Biochemist: How does a minibinder hold on to a site that is part strand, with backbone groups needing hydrogen bonds, and part loops, with greasy and charged side chains mixed together? The target is a blue (type 1) copper domain-containing protein from Actinomycetes.

Target: MYPDPPVKAGTTVIWTNADTDPHTVTSMNDGPIHSPPMKQGDTFRYTFTKPARFEYLCTIHPFMTATVVVTP

Starting binder: GPPDEARAYLLPDPEGVIPISEERLEAIRRGERPFRFRDASPEELERIARSLERAIERVFGLRVRFYVEGNVLVPEVQ

Folding the sequences together gives this model.
């Protein structure tokens, strides 16, 4: 899946688990995103300060990946 | 929300989870084409389309049909 439109450096991304099963948001390739297991309705926040592409997946169900693209 | 925030949701899928940004959800509401896939087979695109339809209705109450055109899912709000 193609990445979403970029966010500016300084943006906080807020993930909400809308599923009944637990999930994580976890960086690929040693990136900085490491949520704990998120139950339904849990949120996880991360503030991106460095321009780069940040790929992530759910470590419990790694079927789809997603990307945050950060620009200056 | 406050400036400098972006929201995303982890949606239910029978085989895992579907991450969707709030921007993609709003694009769907406007009849835009927010999903394009680089390397999905037609069969995978059909499965993804059906999963998105169910998840979006279940979580957001929005009835939408996705039609597969090449590597793009074309939404039609019902």
């Amino acid at each position: 899946m193609y990445p979403d439109p970029p966010v500016k450096a300084g943006t906080t991304v807020i993930w909400t688990n809308a599923d009944t099963d637990p999930h994580t948001v976890t960086s690929m390739n040693d990136g900085p995103i490491h949520s704990p297991p998120m139950k339904q309705g849990d949120t996880f926040r991360y503030t991106f300060t460095k321009p780069a592409r940040f790929e992530y997946l759910c470590t419990i169900h790694p079927f789809m990946t997603a990307t945050v693209v950060v620009t200056p | 929300g406050p400036p400098d925030e972006a929201r995303a949701y982890l949606l239910p899928d029978p085989e895992g989870v579907i991450p969707i940004s709030e921007e993609r959800l709003e694009a769907i509401r406007r009849g835009e084409r927010p999903f394009r896939f680089r390397d999905a087979s037609p069969e995978e695109l059909e499965r993804i389309a059906r999963s998105l339809e169910r998840a979006i209705e279940r979580v957001f109450g929005l009835r939408v049909r996705f039609y597969v055109e090449g590597n793009v899912l074309v939404p039609e709000v019902q």

Structural biologist: Every structure and binding outcome here is computed, not measured. The binder's first strand pairs with the target backbone from Thr12 to Asp19. Its second strand lies against target His23, Cys58, Met64 and Ala66, while its first helix and the following loop meet the target's amino terminus. Each variant is compared with the best design so far, the template.

Biochemist: What does serine in place of Arg58 do?

Structural biologist: That arginine, in the binder's second helix, has no lasting contact with the target. The variant ranks better and becomes the template. Serine finds no steady partner either, so the contacts don't explain the gain.

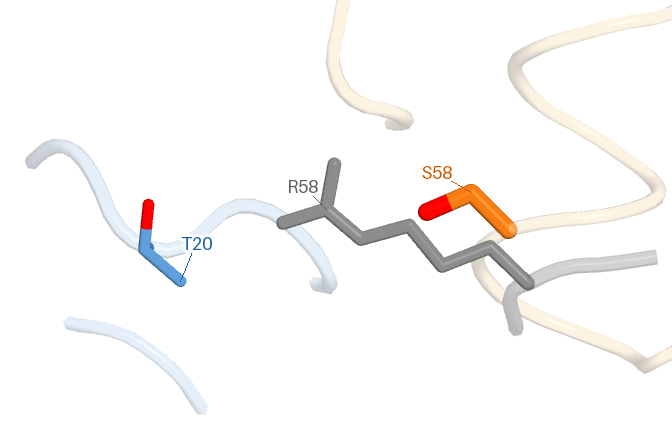
Serine (orange) in place of binder Arg58 (gray), with target Thr20 in blue. In every panel, a dashed line is a polar contact in that particular model; the description keeps to bonds found in a majority of the models.

Biochemist: And alanine in place of Val17?

Structural biologist: This second-strand valine rests against target His23. The variant is predicted to bind far worse. Alanine only grazes target Phe63, the binder shifts, and contacts with target Met1, Tyr2 and Asp4 are lost. Valine's bulk probably helps seat the whole binder.

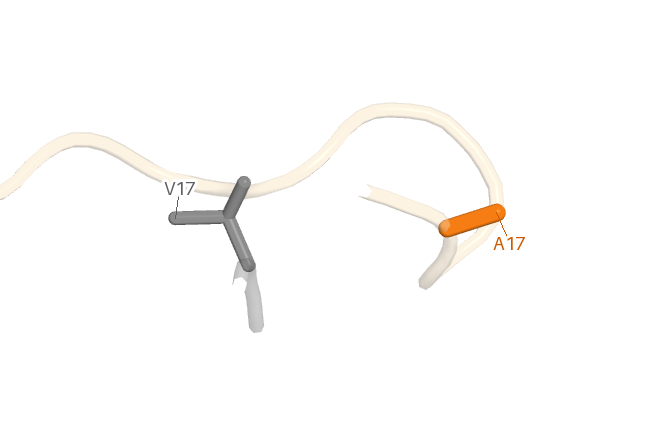
Alanine in place of Val17, with the old binder overlaid on the new pose.

Biochemist: What about methionine in place of Leu10?

Structural biologist: Leu10, in the first strand, makes backbone hydrogen bonds with target Thr16, Ala18 and Asp19 and nestles against Asn17 and Val25. Methionine is expected to hurt badly. The model cannot place the binder reliably, which suggests that a flexible, unbranched chain is a poor substitute for leucine's shape.

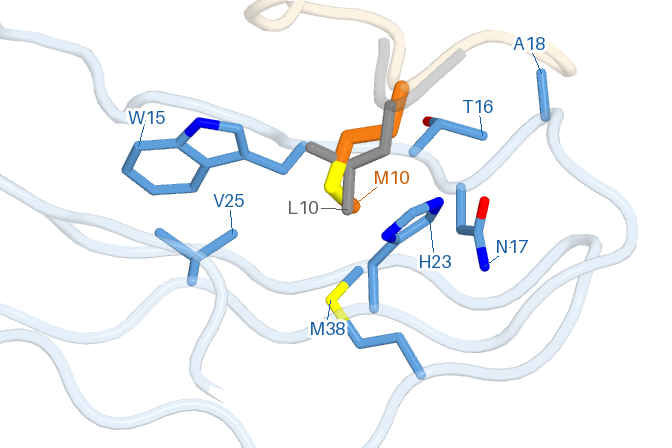
Methionine in place of Leu10, among target Trp15, Asn17, His23, Val25 and Met38.

Biochemist: How does glutamine in place of Arg24 fare?

Structural biologist: From the first helix, Arg24 forms a salt bridge with target Asp4 and hydrogen-bonds to the backbone of target Tyr2. The variant ranks worse. Glutamine hydrogen-bonds to target Asp4 and the Pro3 backbone, but binder Phe35 and Arg36 let go of target Met1 and Tyr2. Arginine's charge and reach may organize this corner.

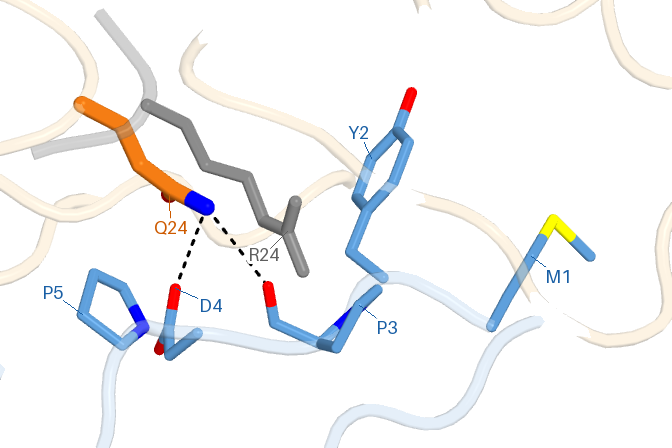
Glutamine in place of Arg24, beside target Met1 through Pro5.

Biochemist: What happens with lysine in place of Glu15?

Structural biologist: This loop glutamate has no steady target partner. The mutation is predicted to be harmful. Lysine brushes target Phe63, and binder Arg38 loses contact with target Tyr2. The charge reversal might disturb the loop, though the contacts give no clear cause.

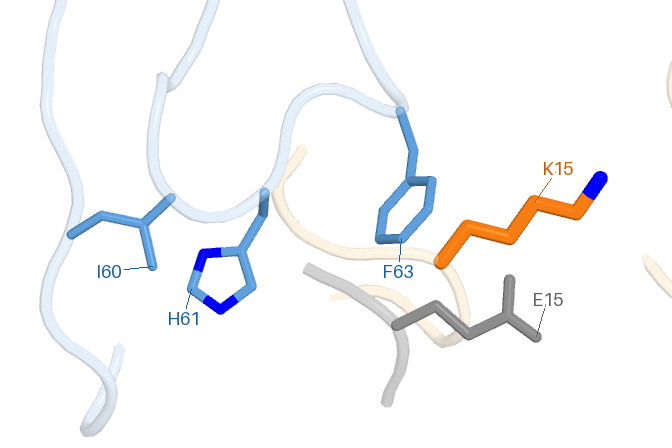
Lysine in place of Glu15, near target Ile60, His61 and Phe63.

Biochemist: And phenylalanine in place of Glu5?

Structural biologist: Glu5, in the first strand, lies against target Ile14 and forms a salt bridge with target Arg45. By the model, this variant is far less likely to bind. No dependable arrangement emerges. A bulky, neutral ring cannot replace the salt bridge, which plausibly secures this end of the strand.

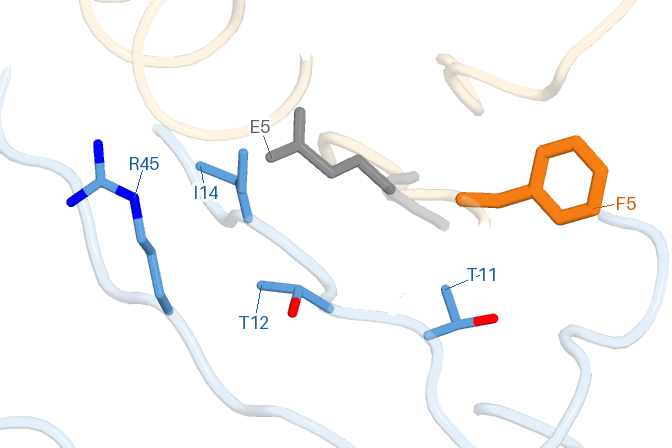
Phenylalanine in place of Glu5, with target Thr11, Thr12, Ile14 and Arg45.

Biochemist: What about valine in place of Leu10?

Structural biologist: This is again the leucine against target Asn17 and Val25. The variant ranks far worse, and its placement is uncertain. Valine generally suits strands, but it is shorter and branches closer to the backbone. Together with methionine, it suggests that this spot needs both leucine's reach and its shape.

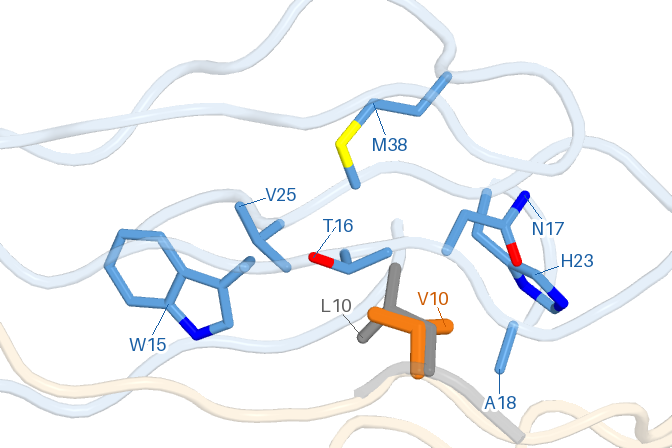
Valine in place of Leu10, among target Trp15, Asn17, His23, Val25 and Met38.

Biochemist: How about tyrosine in place of Leu11?

Structural biologist: That first-strand leucine only skims target Ala18 and Asp19. Predicted binding is far worse, and the model settles on no trustworthy complex. Such light contacts don't explain it, though a larger ring might disrupt the binder's own packing.

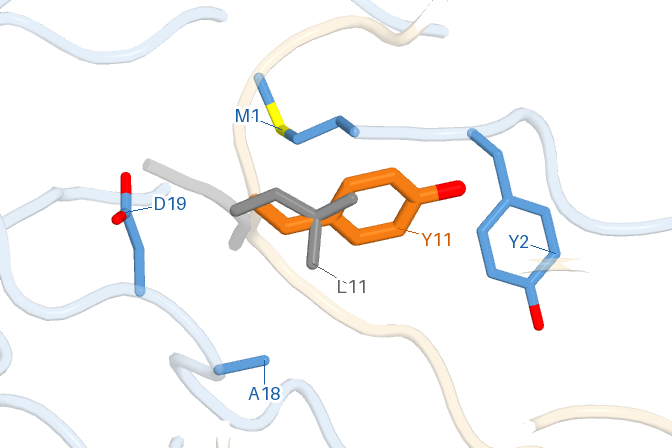
Tyrosine in place of Leu11, near target Met1, Tyr2, Ala18 and Asp19.

Biochemist: What does valine in place of Ile18 do?

Structural biologist: Ile18, in the second strand, presses against target Met64. The mutation is expected to hurt a great deal. Valine scarcely reaches that methionine, so losing a single carbon seems to loosen an important hydrophobic contact.

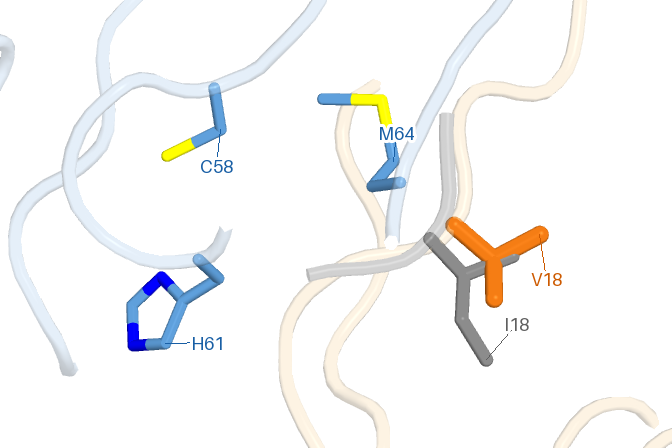
Valine in place of Ile18, with target Cys58, His61 and Met64.

Biochemist: And asparagine in place of the binder's Asp4?

Structural biologist: This loop residue shares a backbone hydrogen bond with target Thr12. The variant ranks about the same, so the template stays. Asparagine keeps the bond, which presumably has little need of the side chain's charge.

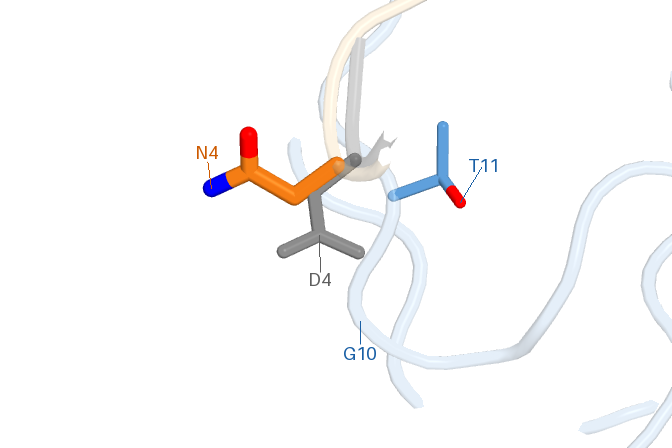
Asparagine in place of binder Asp4, beside target Gly10 and Thr11.

Biochemist: What happens with phenylalanine in place of Ile48?

Structural biologist: Ile48, in the second helix, makes no sustained target contact. This variant is predicted to bind better and becomes the template, keeping Ser58. The ring meets target His61, Phe63 and Met64. It probably spans a gap that isoleucine cannot, covering aromatic and sulfur-containing side chains that make good partners for phenylalanine.

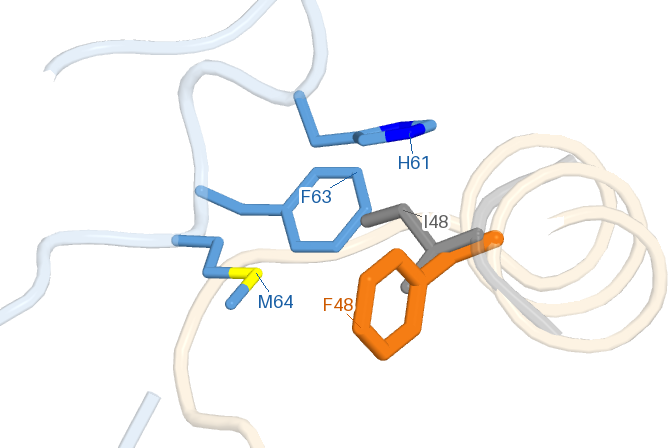
Phenylalanine in place of Ile48, with target His61, Phe63 and Met64.

Biochemist: What about threonine in place of the binder's Asp4?

Structural biologist: The aspartate still bonds to target Thr12 through its backbone. The mutation is predicted to be harmless but no help, and is not kept. Threonine preserves the bond and adds contact with target Thr11. As with asparagine, the backbone seems to be what counts.

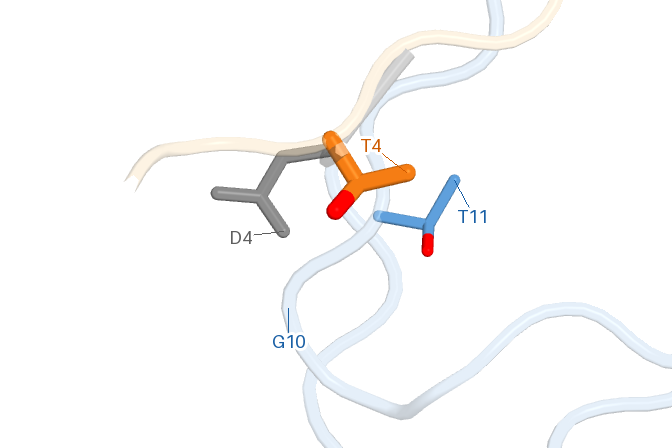
Threonine in place of binder Asp4, beside target Gly10 and Thr11.

Biochemist: And leucine in place of Phe48?

Structural biologist: The template's ring sits against target His61, Phe63 and Met64. Leucine ranks worse, so phenylalanine stays. Like isoleucine, leucine makes no steady contact there, supporting the idea that this patch calls for a longer, flatter side chain.

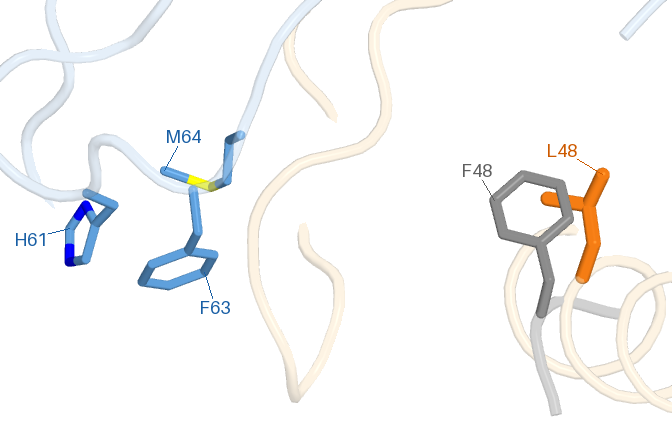
Leucine in place of Phe48, with target His61, Phe63 and Met64.

Biochemist: How does leucine in place of Glu23 fare?

Structural biologist: Glu23, in the first helix, leans on target Pro5. The variant is predicted to bind far worse. Leucine keeps that contact, and binder Ser21 and Arg24 gain hydrogen bonds to target Asp4 and Pro3. However, binder Arg36 loses its backbone bond to target Tyr2, and Phe48 leaves target Met64. The local gains may come at the expense of fit elsewhere.

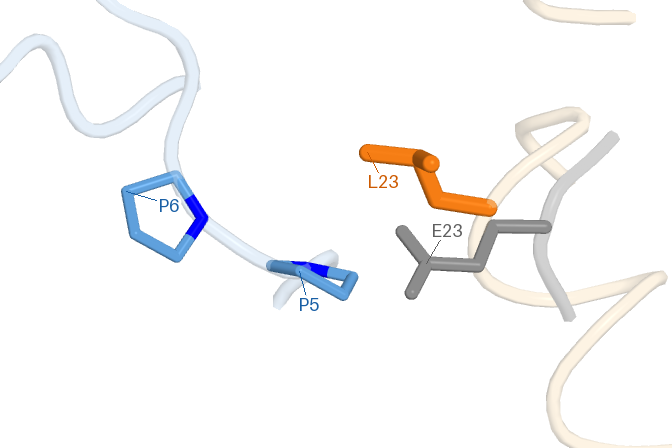
Leucine in place of Glu23, beside target Pro5 and Pro6.

Biochemist: What does phenylalanine in place of Ala40 do?

Structural biologist: This loop alanine touches target Phe63. The variant ranks far worse. The new ring finds no stable partner and the binder shifts, losing contacts with target Tyr2, Asp4 and Pro5 while gaining others, including a salt bridge from binder Arg47 to target Asp21. There is probably too little room for a ring in the original arrangement.

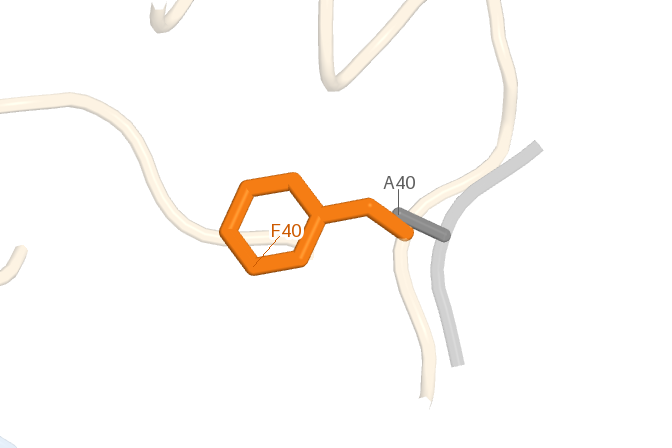
Phenylalanine in place of Ala40, with the old binder overlaid on the new pose.

Biochemist: And phenylalanine in place of Glu23?

Structural biologist: That is the glutamate against target Pro5 again. The mutation is predicted to be very harmful, leaving no reliable placement. Both hydrophobic replacements fare badly, so the position may favor a charged or polar residue, even beside a proline.

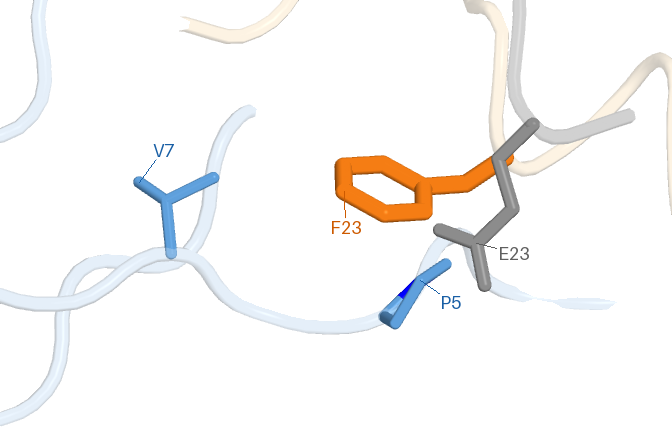
Phenylalanine in place of Glu23, near target Pro5 and Val7.

Biochemist: What about lysine in place of Arg7?

Structural biologist: Arg7, in the first strand, makes glancing contact with target Ile14. Expected binding is essentially unchanged, and the template keeps arginine. Lysine touches Ile14 just as lightly, so one long, positive side chain apparently serves as well as the other.

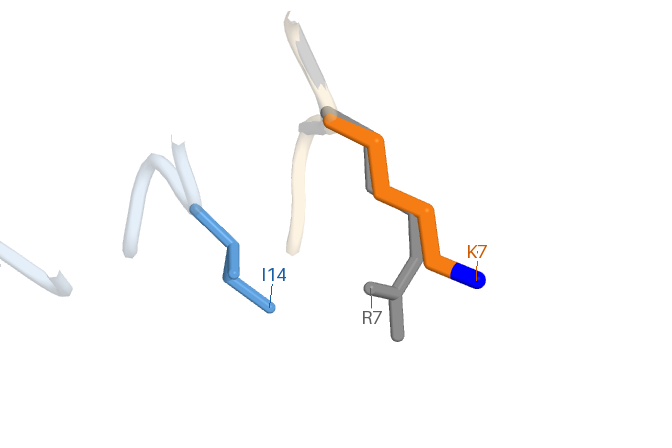
Lysine in place of Arg7, beside target Ile14.

Biochemist: How about isoleucine in place of Ala8?

Structural biologist: This first-strand alanine makes backbone hydrogen bonds with target Ile14 and Thr16 and touches Trp15. The variant ranks better and becomes the template. Isoleucine keeps those contacts and also reaches target Val13. Elsewhere, binder Asp13 gains a hydrogen bond to target His61, while Pro19 leaves target Ala66. The larger, strand-favoring side chain probably fills spare hydrophobic space.

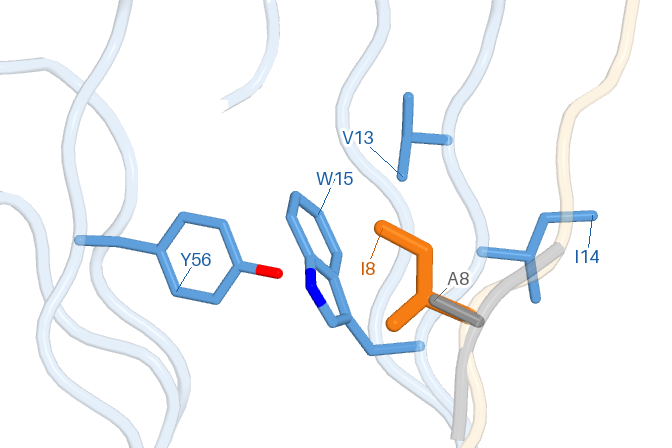
Isoleucine in place of Ala8, with target Val13, Ile14, Trp15 and Tyr56.

Biochemist: What happens with arginine in place of Pro34?

Structural biologist: This loop proline has no persistent target contact. The model makes the variant far less likely to bind. Arginine finds no steady partner either, yet the binder moves, losing contacts with target Asp4, Ile60 and His61 and gaining others with Asp19, Met38 and Ala66. Proline's rigidity may shape the loop that meets the target's amino terminus.

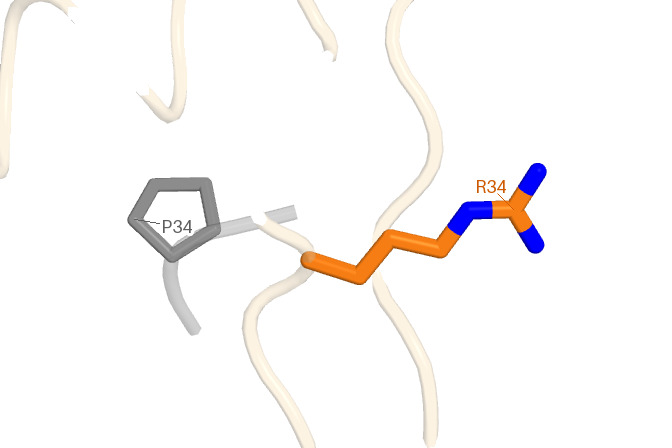
Arginine in place of Pro34, with the old binder overlaid on the new pose.

Biochemist: Which design comes out best overall?

Structural biologist: The one with serine in place of Arg58, phenylalanine in place of Ile48 and isoleucine in place of Ala8. It ranks far better than the start, and its interface is predicted with confidence.

Its sequence: GPPDEARIYLLPDPEGVIPISEERLEAIRRGERPFRFRDASPEELERFARSLERAIESVFGLRVRFYVEGNVLVPEVQ

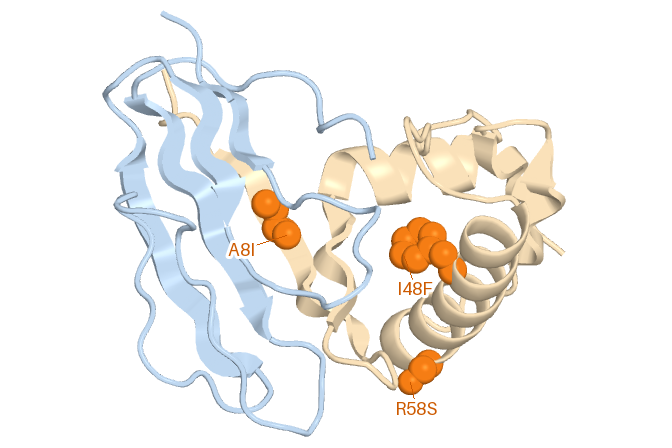
The final complex, with the target pale blue, the binder pale orange and the mutated side chains Ile8, Phe48 and Ser58 as orange spheres.

Biochemist: So what does this target want from a binder?

Structural biologist: The predictions favor a strand paired with the target backbone from Thr12 to Asp19, carrying closely fitted side chains: glutamate at position 5 for target Arg45, isoleucine at 8 for Val13 and Trp15, and leucine at 10 for Asn17 and Val25.

Against the target's loops, they favor hydrophobic residues of particular sizes: valine at 17 by His23, an aromatic ring at 48 over His61, Phe63 and Met64, and a small alanine at 40 beside Phe63. Isoleucine is preferred to valine at 18, although its Met64 contact is not among the final design's main ones. At the target's amino terminus, they favor arginine at 24 for Asp4, with binder Phe35 through Arg36 and Phe37 holding target Met1 and Tyr2.

Binder positions 4 and 7 tolerate the modest swaps tried, and serine is preferred to arginine at 58 for no evident reason. The predictions argue against trimming or reshaping the fitted hydrophobic residues, putting large rings at 11 or 40, making Glu5 or Glu23 hydrophobic, neutralizing Arg24 or reversing the charge of Glu15. They also favor keeping Pro34, since a residue with no target contact may still hold its neighbors where the target needs them.